Side-chain replacements in a minibinder against bacterial ADP-ribose pyrophosphatase

The site on this bacterial ADP-ribose pyrophosphatase posed a mixed chemical problem. Its strands and loops presented hydrophobic side chains next to charged residues and exposed backbone groups, so a binder had to cover nonpolar surface while accommodating polar neighbours. All structures and binding outcomes described here were computed, and none was measured.

Target sequence: MTQVLYGPGLGKQGNLRLGCSAIIFDKKREKVLLTQRADNGRWCLPGGGMDAGESVTQACEREVWEETGLRVRVTRLIGVYSNPDQLVIYPDGNKAFFVVLSFEAEIVSGELGLSNETIAFGYFSLAEMESMPMHGQHKQRVEDALLEGRALIK

The starting binder had 68 residues and met the target with two helices and the loop between them: NEEIEEEKEIVEYQIQGITLQLRQLYAELDDPEQAGASARQIPKAIKVYYELLEKLKELEEKEKKEQQ

Computed backbone of the complex, before any changes:
């Protein structure tokens, strides 16, 4: 299963990767779309690694489409997240250190559905997230999306 | 063993997740804008729910055999 580990300087063990996440609110702007990972059963924001040759917004929009079937448009940067103490370990044993760009995005078209990488989906409030098995620091990214002001640099 | 326990934990999270999804889908049937899409998703989610229950049962049987 995919694991997110924390410890002093653990990020040094990972290959440096750029990633993205998308915060997609419901119509009332009270809840955020999450997907449940098939490999570890944890809830996460749609998103993933950036491929060479695409912009960060292209990566975000592509990952949302691949995971959910939704076509979205990125509307703002919420923050950039890099934590030297964080390490991602995949089921095949590969290790990654991510710098993540978290974006707000809005749905343009498509119908929400599952990919082979997700088992479930739904819209959840921050309060509901308190009792859910969350992936990494994804709940914090939602909290940050509700802040006013400039994009965060973490 | 620890591998079976980890697999059971993952399946238990997945059962909880699909249950949350089903609750939301059923609630959305009362909203005309969402009802169509939600109605299409409910049978798929129910199928996943029962598949996960069967998987959990299989892991519990495997765990019992390994303790013998």
């Amino acid at each position: 299963m995919t694991q997110v580990l924390y410890g002093p300087g653990l990020g040094k063990q990972g290959n440096l990767r750029l990633g993205c996440s998308a915060i997609i609110f419901d119509k009332k702007r009270e809840k955020v779309l999450l997907t449940q990972r098939a490999d570890n059963g944890r809830w996460c924001l749609p998103g993933g690694g950036m491929d060479a040759g695409e912009s960060v917004t292209q990566a975000c929009e592509r990952e949302v489409w691949e995971e959910t079937g939704l076509r979205v448009r990125v509307t703002r940067l919420i923050g950039v997240y890099s934590n030297p103490d964080q390490l991602v370990i995949y089921p095949d044993g590969n290790k990654a250190f991510f710098v993540v760009l978290s974006f707000e995005a809005e749905i343009v078209s498509g119908e929400l559905g599952l990919s082979n990488e997700t088992i479930a989906f739904g819209y959840f409030s921050l309060a509901e997230m308190e009792s859910m098995p969350m992936h990494g620091q994804h709940k914090q990214r939602v909290e940050d999306a509700l802040l006013e002001g400039r994009a965060l640099i973490k | 063993n620890e591998e079976i326990e980890e697999e059971k934990e993952i399946v238990e999270y997945q059962i909880q997740g699909i249950t949350l999804q089903l609750r939301q889908l059923y609630a959305e049937l009362d909203d005309p804008e969402q009802a169509g899409a939600s109605a299409r998703q409910i049978p798929k989610a129910i199928k996943v729910y029962y598949e996960l229950l069967e998987k959990l049962k299989e892991l519990e049987e495997k765990e019992k055999k390994e303790q013998q």

Each design was built from, and compared with, the best so far, termed the incumbent.

The first design combined I10→T and A37→Y, and under these replacements predicted binding was far worse. Binder I10 in helix 1 had rested against target M1 and N40, and A37 in helix 2 against target E111. The variant could not be placed reliably, so lost nonpolar contact at 10 could not be distinguished from crowding at 37.

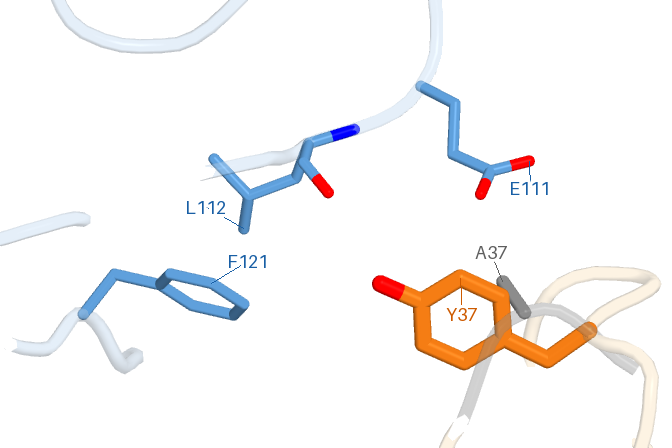
A37→Y laid onto the earlier pose near target E111, L112 and F121, with the old side chain gray, the new one orange and target residues blue. Only one of the repeated predictions is pictured each time, with dashes for its possible hydrogen bonds; only those that persist from model to model count as bonds in the text.

With R40→G, the modelled interaction lost much of its strength against the incumbent. R40 in helix 2 had formed a salt bridge with target E111, and no dependable binding mode remained. Glycine removed the charge and also favors helices poorly, and either effect could have contributed.

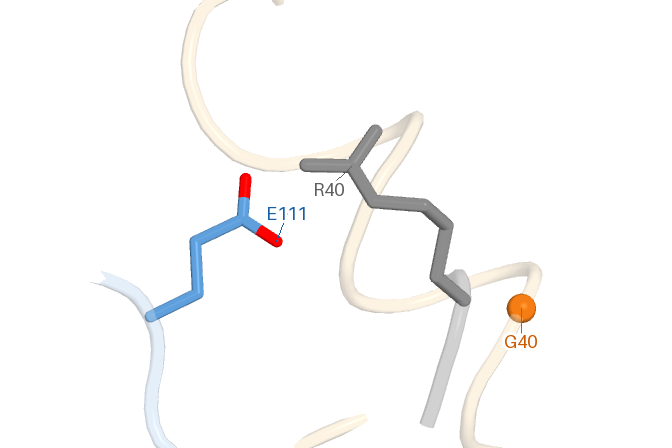
R40→G beside target E111.

By the model's reckoning, the design with Q14→K and G17→M was a far weaker binder. In helix 1, Q14 had hydrogen-bonded to the backbone of target A38 and touched I119, while G17 lay just within reach of target Q36, W43 and A120. The variant's placement was uncertain. A disrupted hydrogen bond and too little room for methionine were both plausible causes.

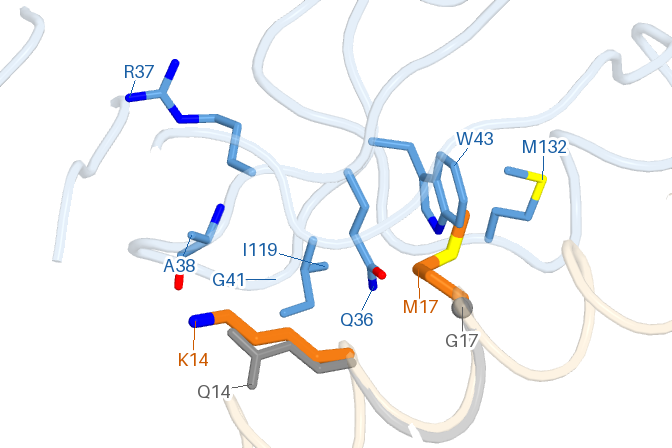
Q14→K and G17→M laid onto the earlier pose near target Q36, A38, W43 and I119.

Following V48→L, the predicted complex was more stable. This helix 2 position contacted target I119 both before and after, so the longer leucine presumably fitted the same hydrophobic partner more closely. The design became the incumbent.

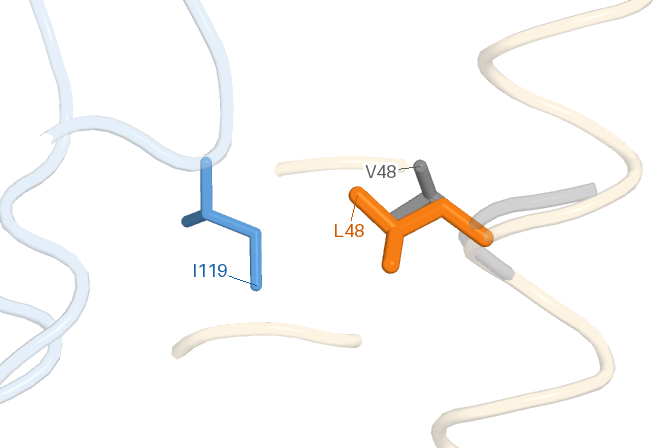
V48→L against target I119.

Under Q41→I, predicted binding was essentially unaffected. Isoleucine kept this helix 2 position against target F121 but gave up the hydrogen bond to the backbone of L112, and binder Q21 lost its own contact with F121. Nonpolar contact may have offset these losses. The incumbent kept Q41.

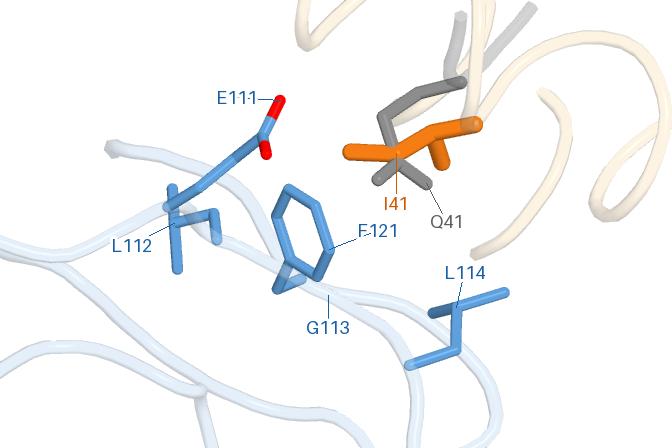
Q41→I near target L112 and F121.

The modelled interaction of the design carrying L20→V and Q41→K was far weaker than the incumbent's. L20 in helix 1 had leaned on target F124, and Q41 had engaged L112 and F121. With no credible complex to inspect, the loss could reflect the shorter reach of valine, the charge of lysine beside a hydrophobic patch, or both.

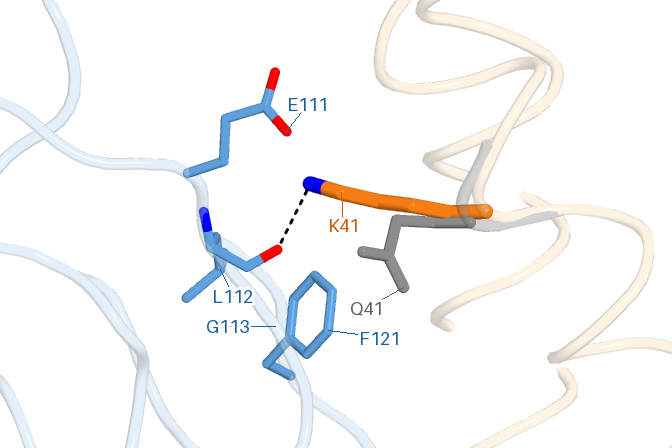
Q41→K near target E111, L112 and F121.

The Q21→K design was computed to be a far weaker binder. Q21 in helix 1 had lain across target A120 and F121 and hydrogen-bonded to the F121 backbone. The lysine variant found no well-defined position, which suggested that this partly covered surface accommodated a positive charge poorly.

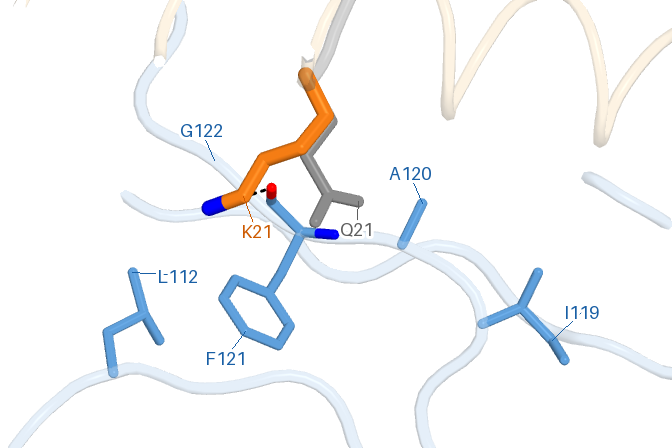
Q21→K near target A120 and F121.

Following Q16→Y and L48→V, the predicted complex was much less stable. Q16 in helix 1 had only grazed target S131 and P133, L48 had contacted I119, and the variant's binding mode was unresolved. Because the starting binder had docked with V48, the bulky tyrosine was the likelier reason for the lost placement.

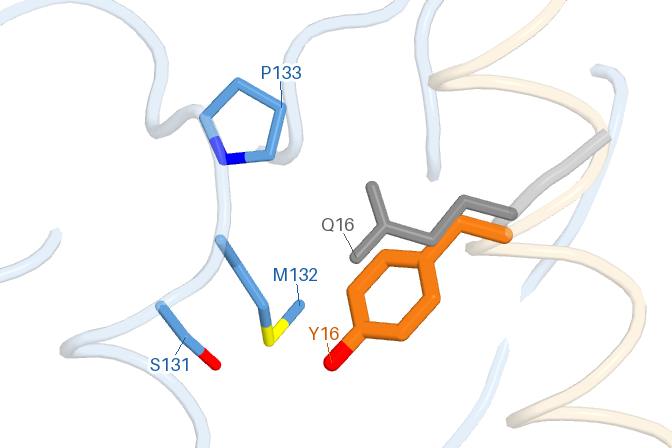
Q16→Y near target S131, M132 and P133.

Under E6→W and Y13→W, both in helix 1, predicted binding was better. W6 settled against target M1, which E6 had scarcely reached. W13 preserved the backbone hydrogen bond to target Q36 and the contacts with G41 and P133, and added one with R42. The broad indole rings probably covered more surface, although their separate contributions were unknown. Both replacements entered the incumbent.

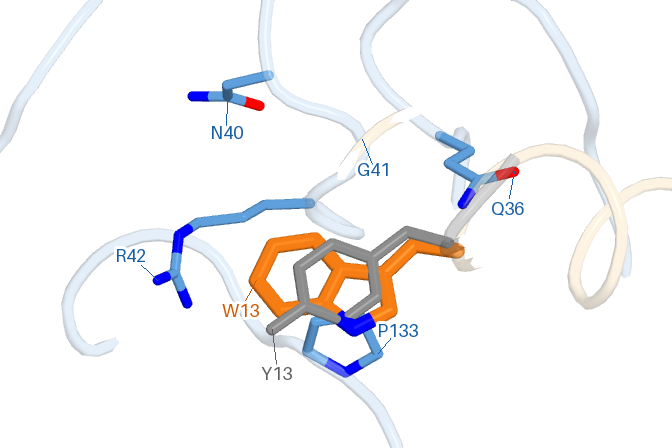
Y13→W among target Q36, G41, R42 and P133.

With Q21→L, the modelled interaction lost considerable strength. Leucine contacted target L114 as well as A120 and F121, but could not form the hydrogen bond to F121. Binder Q41 gained contact with target G113 and a hydrogen bond to the L114 backbone. However, binder L20 left target F124, and Q24 lost both its contact with G122 and its hydrogen bond to the Y123 backbone. The branched side chain appeared to shift this end of helix 1 away from its partners.

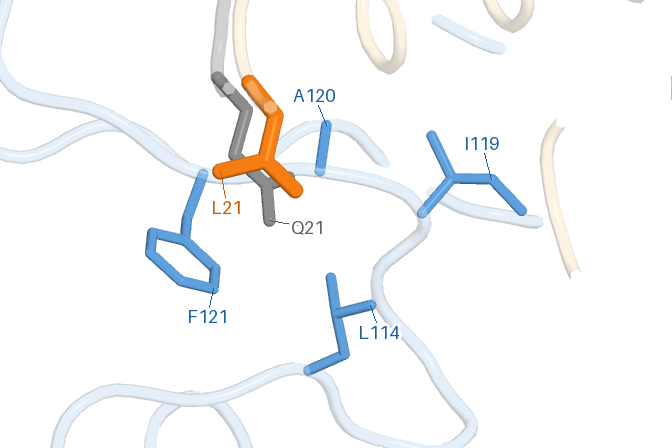
Q21→L near target L114, A120 and F121.

By the model's reckoning, the design with I10→Q and A37→P bound far more weakly. The contacts of I10 with target N40 and of A37 with E111 gave way to an undetermined arrangement. Proline could have distorted helix 2, and glutamine made position 10 polar, but neither replacement was tested alone.

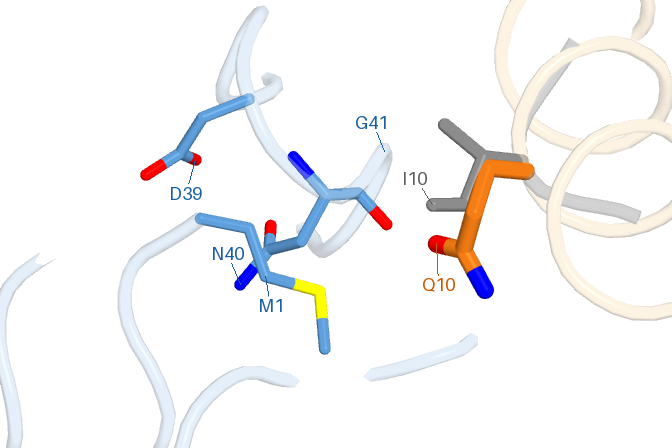
I10→Q near target M1 and N40.

Following Q14→V and Q21→L, the predicted complex was far less stable. Leucine at 21 alone had still allowed a defined complex, whereas this pair did not. That implicated valine at 14, which could not reproduce the side-chain hydrogen bond to the backbone of target A38.

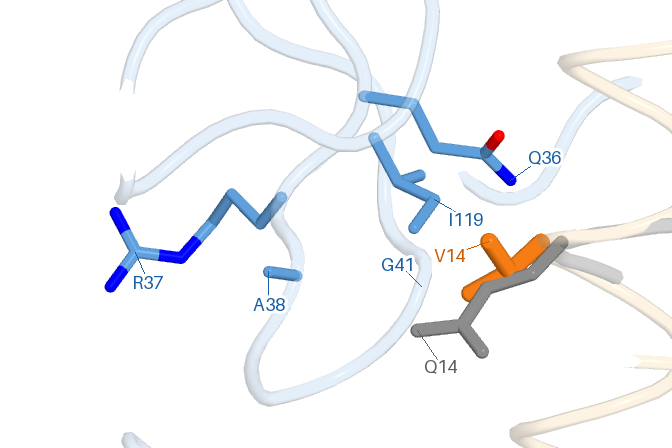
Q14→V laid onto the earlier pose near target A38 and I119.

Under E33→G, predicted binding was worse. E33 in the binder's loop had formed a salt bridge with target K27, whereas glycine made no persistent contact. The missing charge pair, perhaps with added loop flexibility, was the probable cause.

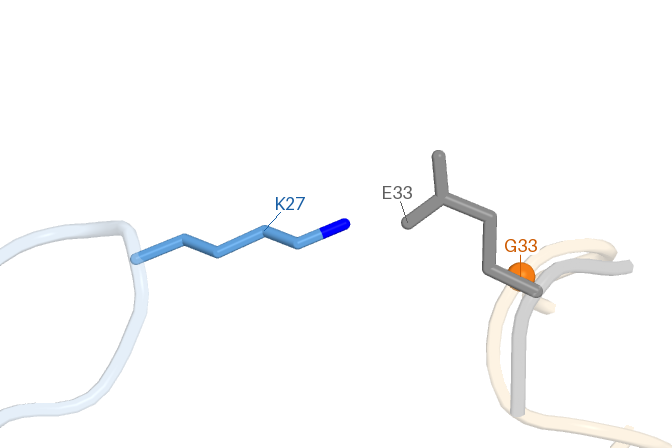
E33→G beside target K27.

With Q21→M, the modelled interaction gained strength over the incumbent. Methionine gave up the hydrogen bond to target F121 and contacted L114, A120 and F121. Leucine had reached the same residues, so hydrophobicity alone did not explain the gain. The flexible, unbranched chain probably fitted without displacing neighbouring contacts. M21 was carried forward.

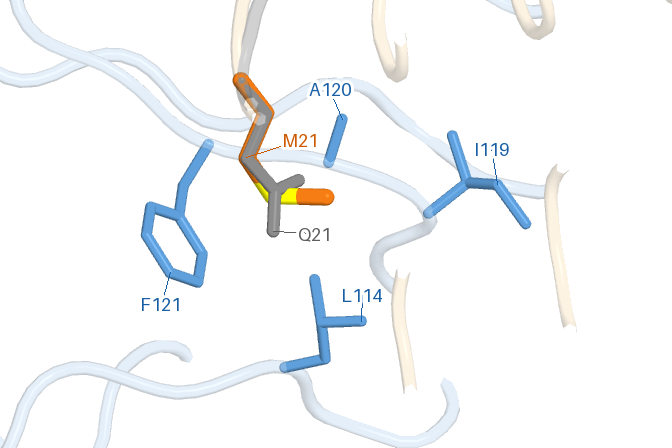
Q21→M against target L114, A120 and F121.

The M21→E design was computed to be a far weaker binder. A carboxylate replaced the nonpolar chain that had covered target L114, A120 and F121, and no trustworthy placement emerged. Together with the lysine result, this suggested that burying either charge here was costly.

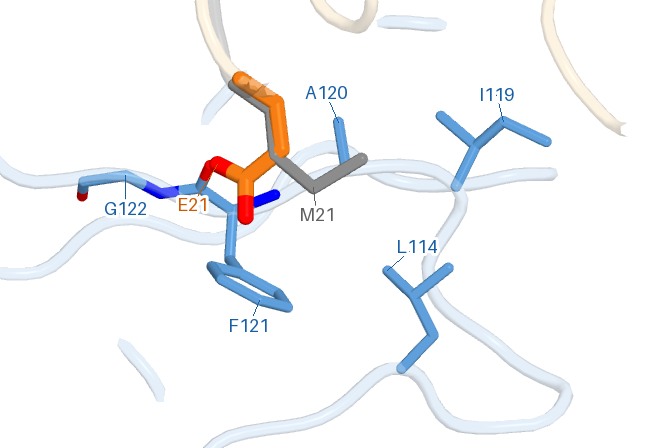
M21→E laid onto the earlier pose near target L114, A120 and F121.

Following I10→V and A37→F, the predicted complex was less stable. V10 still touched target N40, and F37 extended beyond E111 to L112 and F121. Meanwhile, binder M21 lost target L114 and binder L25 lost F121. The ring may have competed for that patch, although an effect of the smaller valine could not be excluded.

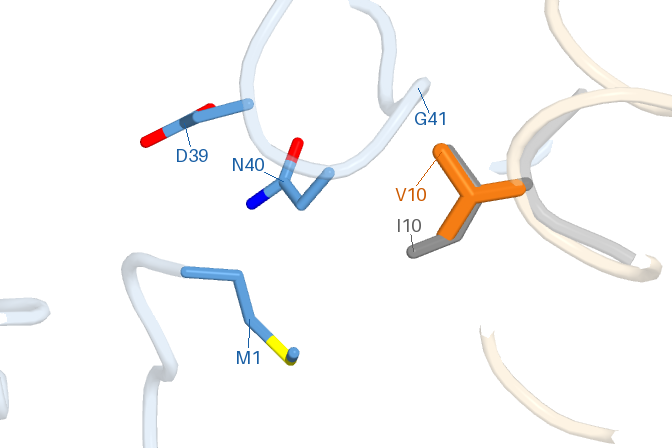
I10→V near target M1 and N40.

The best design overall carried E6→W, Y13→W, Q21→M and V48→L. It was predicted to bind far better than the starting design, with a confidently modelled interface.

Final sequence: NEEIEWEKEIVEWQIQGITLMLRQLYAELDDPEQAGASARQIPKAIKLYYELLEKLKELEEKEKKEQQ

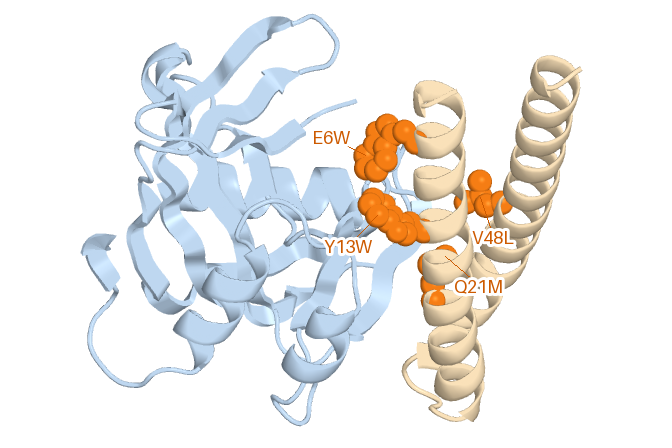
The whole final complex, with the target pale blue, the binder pale orange and the side chains that differ from the start as orange spheres.

Overall, the predictions favored well-fitted hydrophobic side chains flanked by polar anchors. Binder position 21 was best served by unbranched, uncharged methionine over target L114, A120 and F121. Position 48 preferred leucine to valine at target I119, which binder I18 and L52 also covered, while L20 and L25 met target F124 and F121. Tryptophans at 6 and 13 were favored as a pair, against target M1 and the G41, R42 and P133 surface.

The favored design also retained the salt bridges from binder E33 to target K27 and from R40 to E111, and the hydrogen bonds from Q14 and Q24 to the backbone of target A38 and Y123. Position 41 accepted either glutamine or isoleucine. The predictions argued against charge or leucine at 21, glycine at 33 or 40, and probably valine at 14 and tyrosine at 16. Designs that altered I10 and A37, enlarged G17 or shortened L20 also fared poorly, but those replacements were only ever examined in pairs.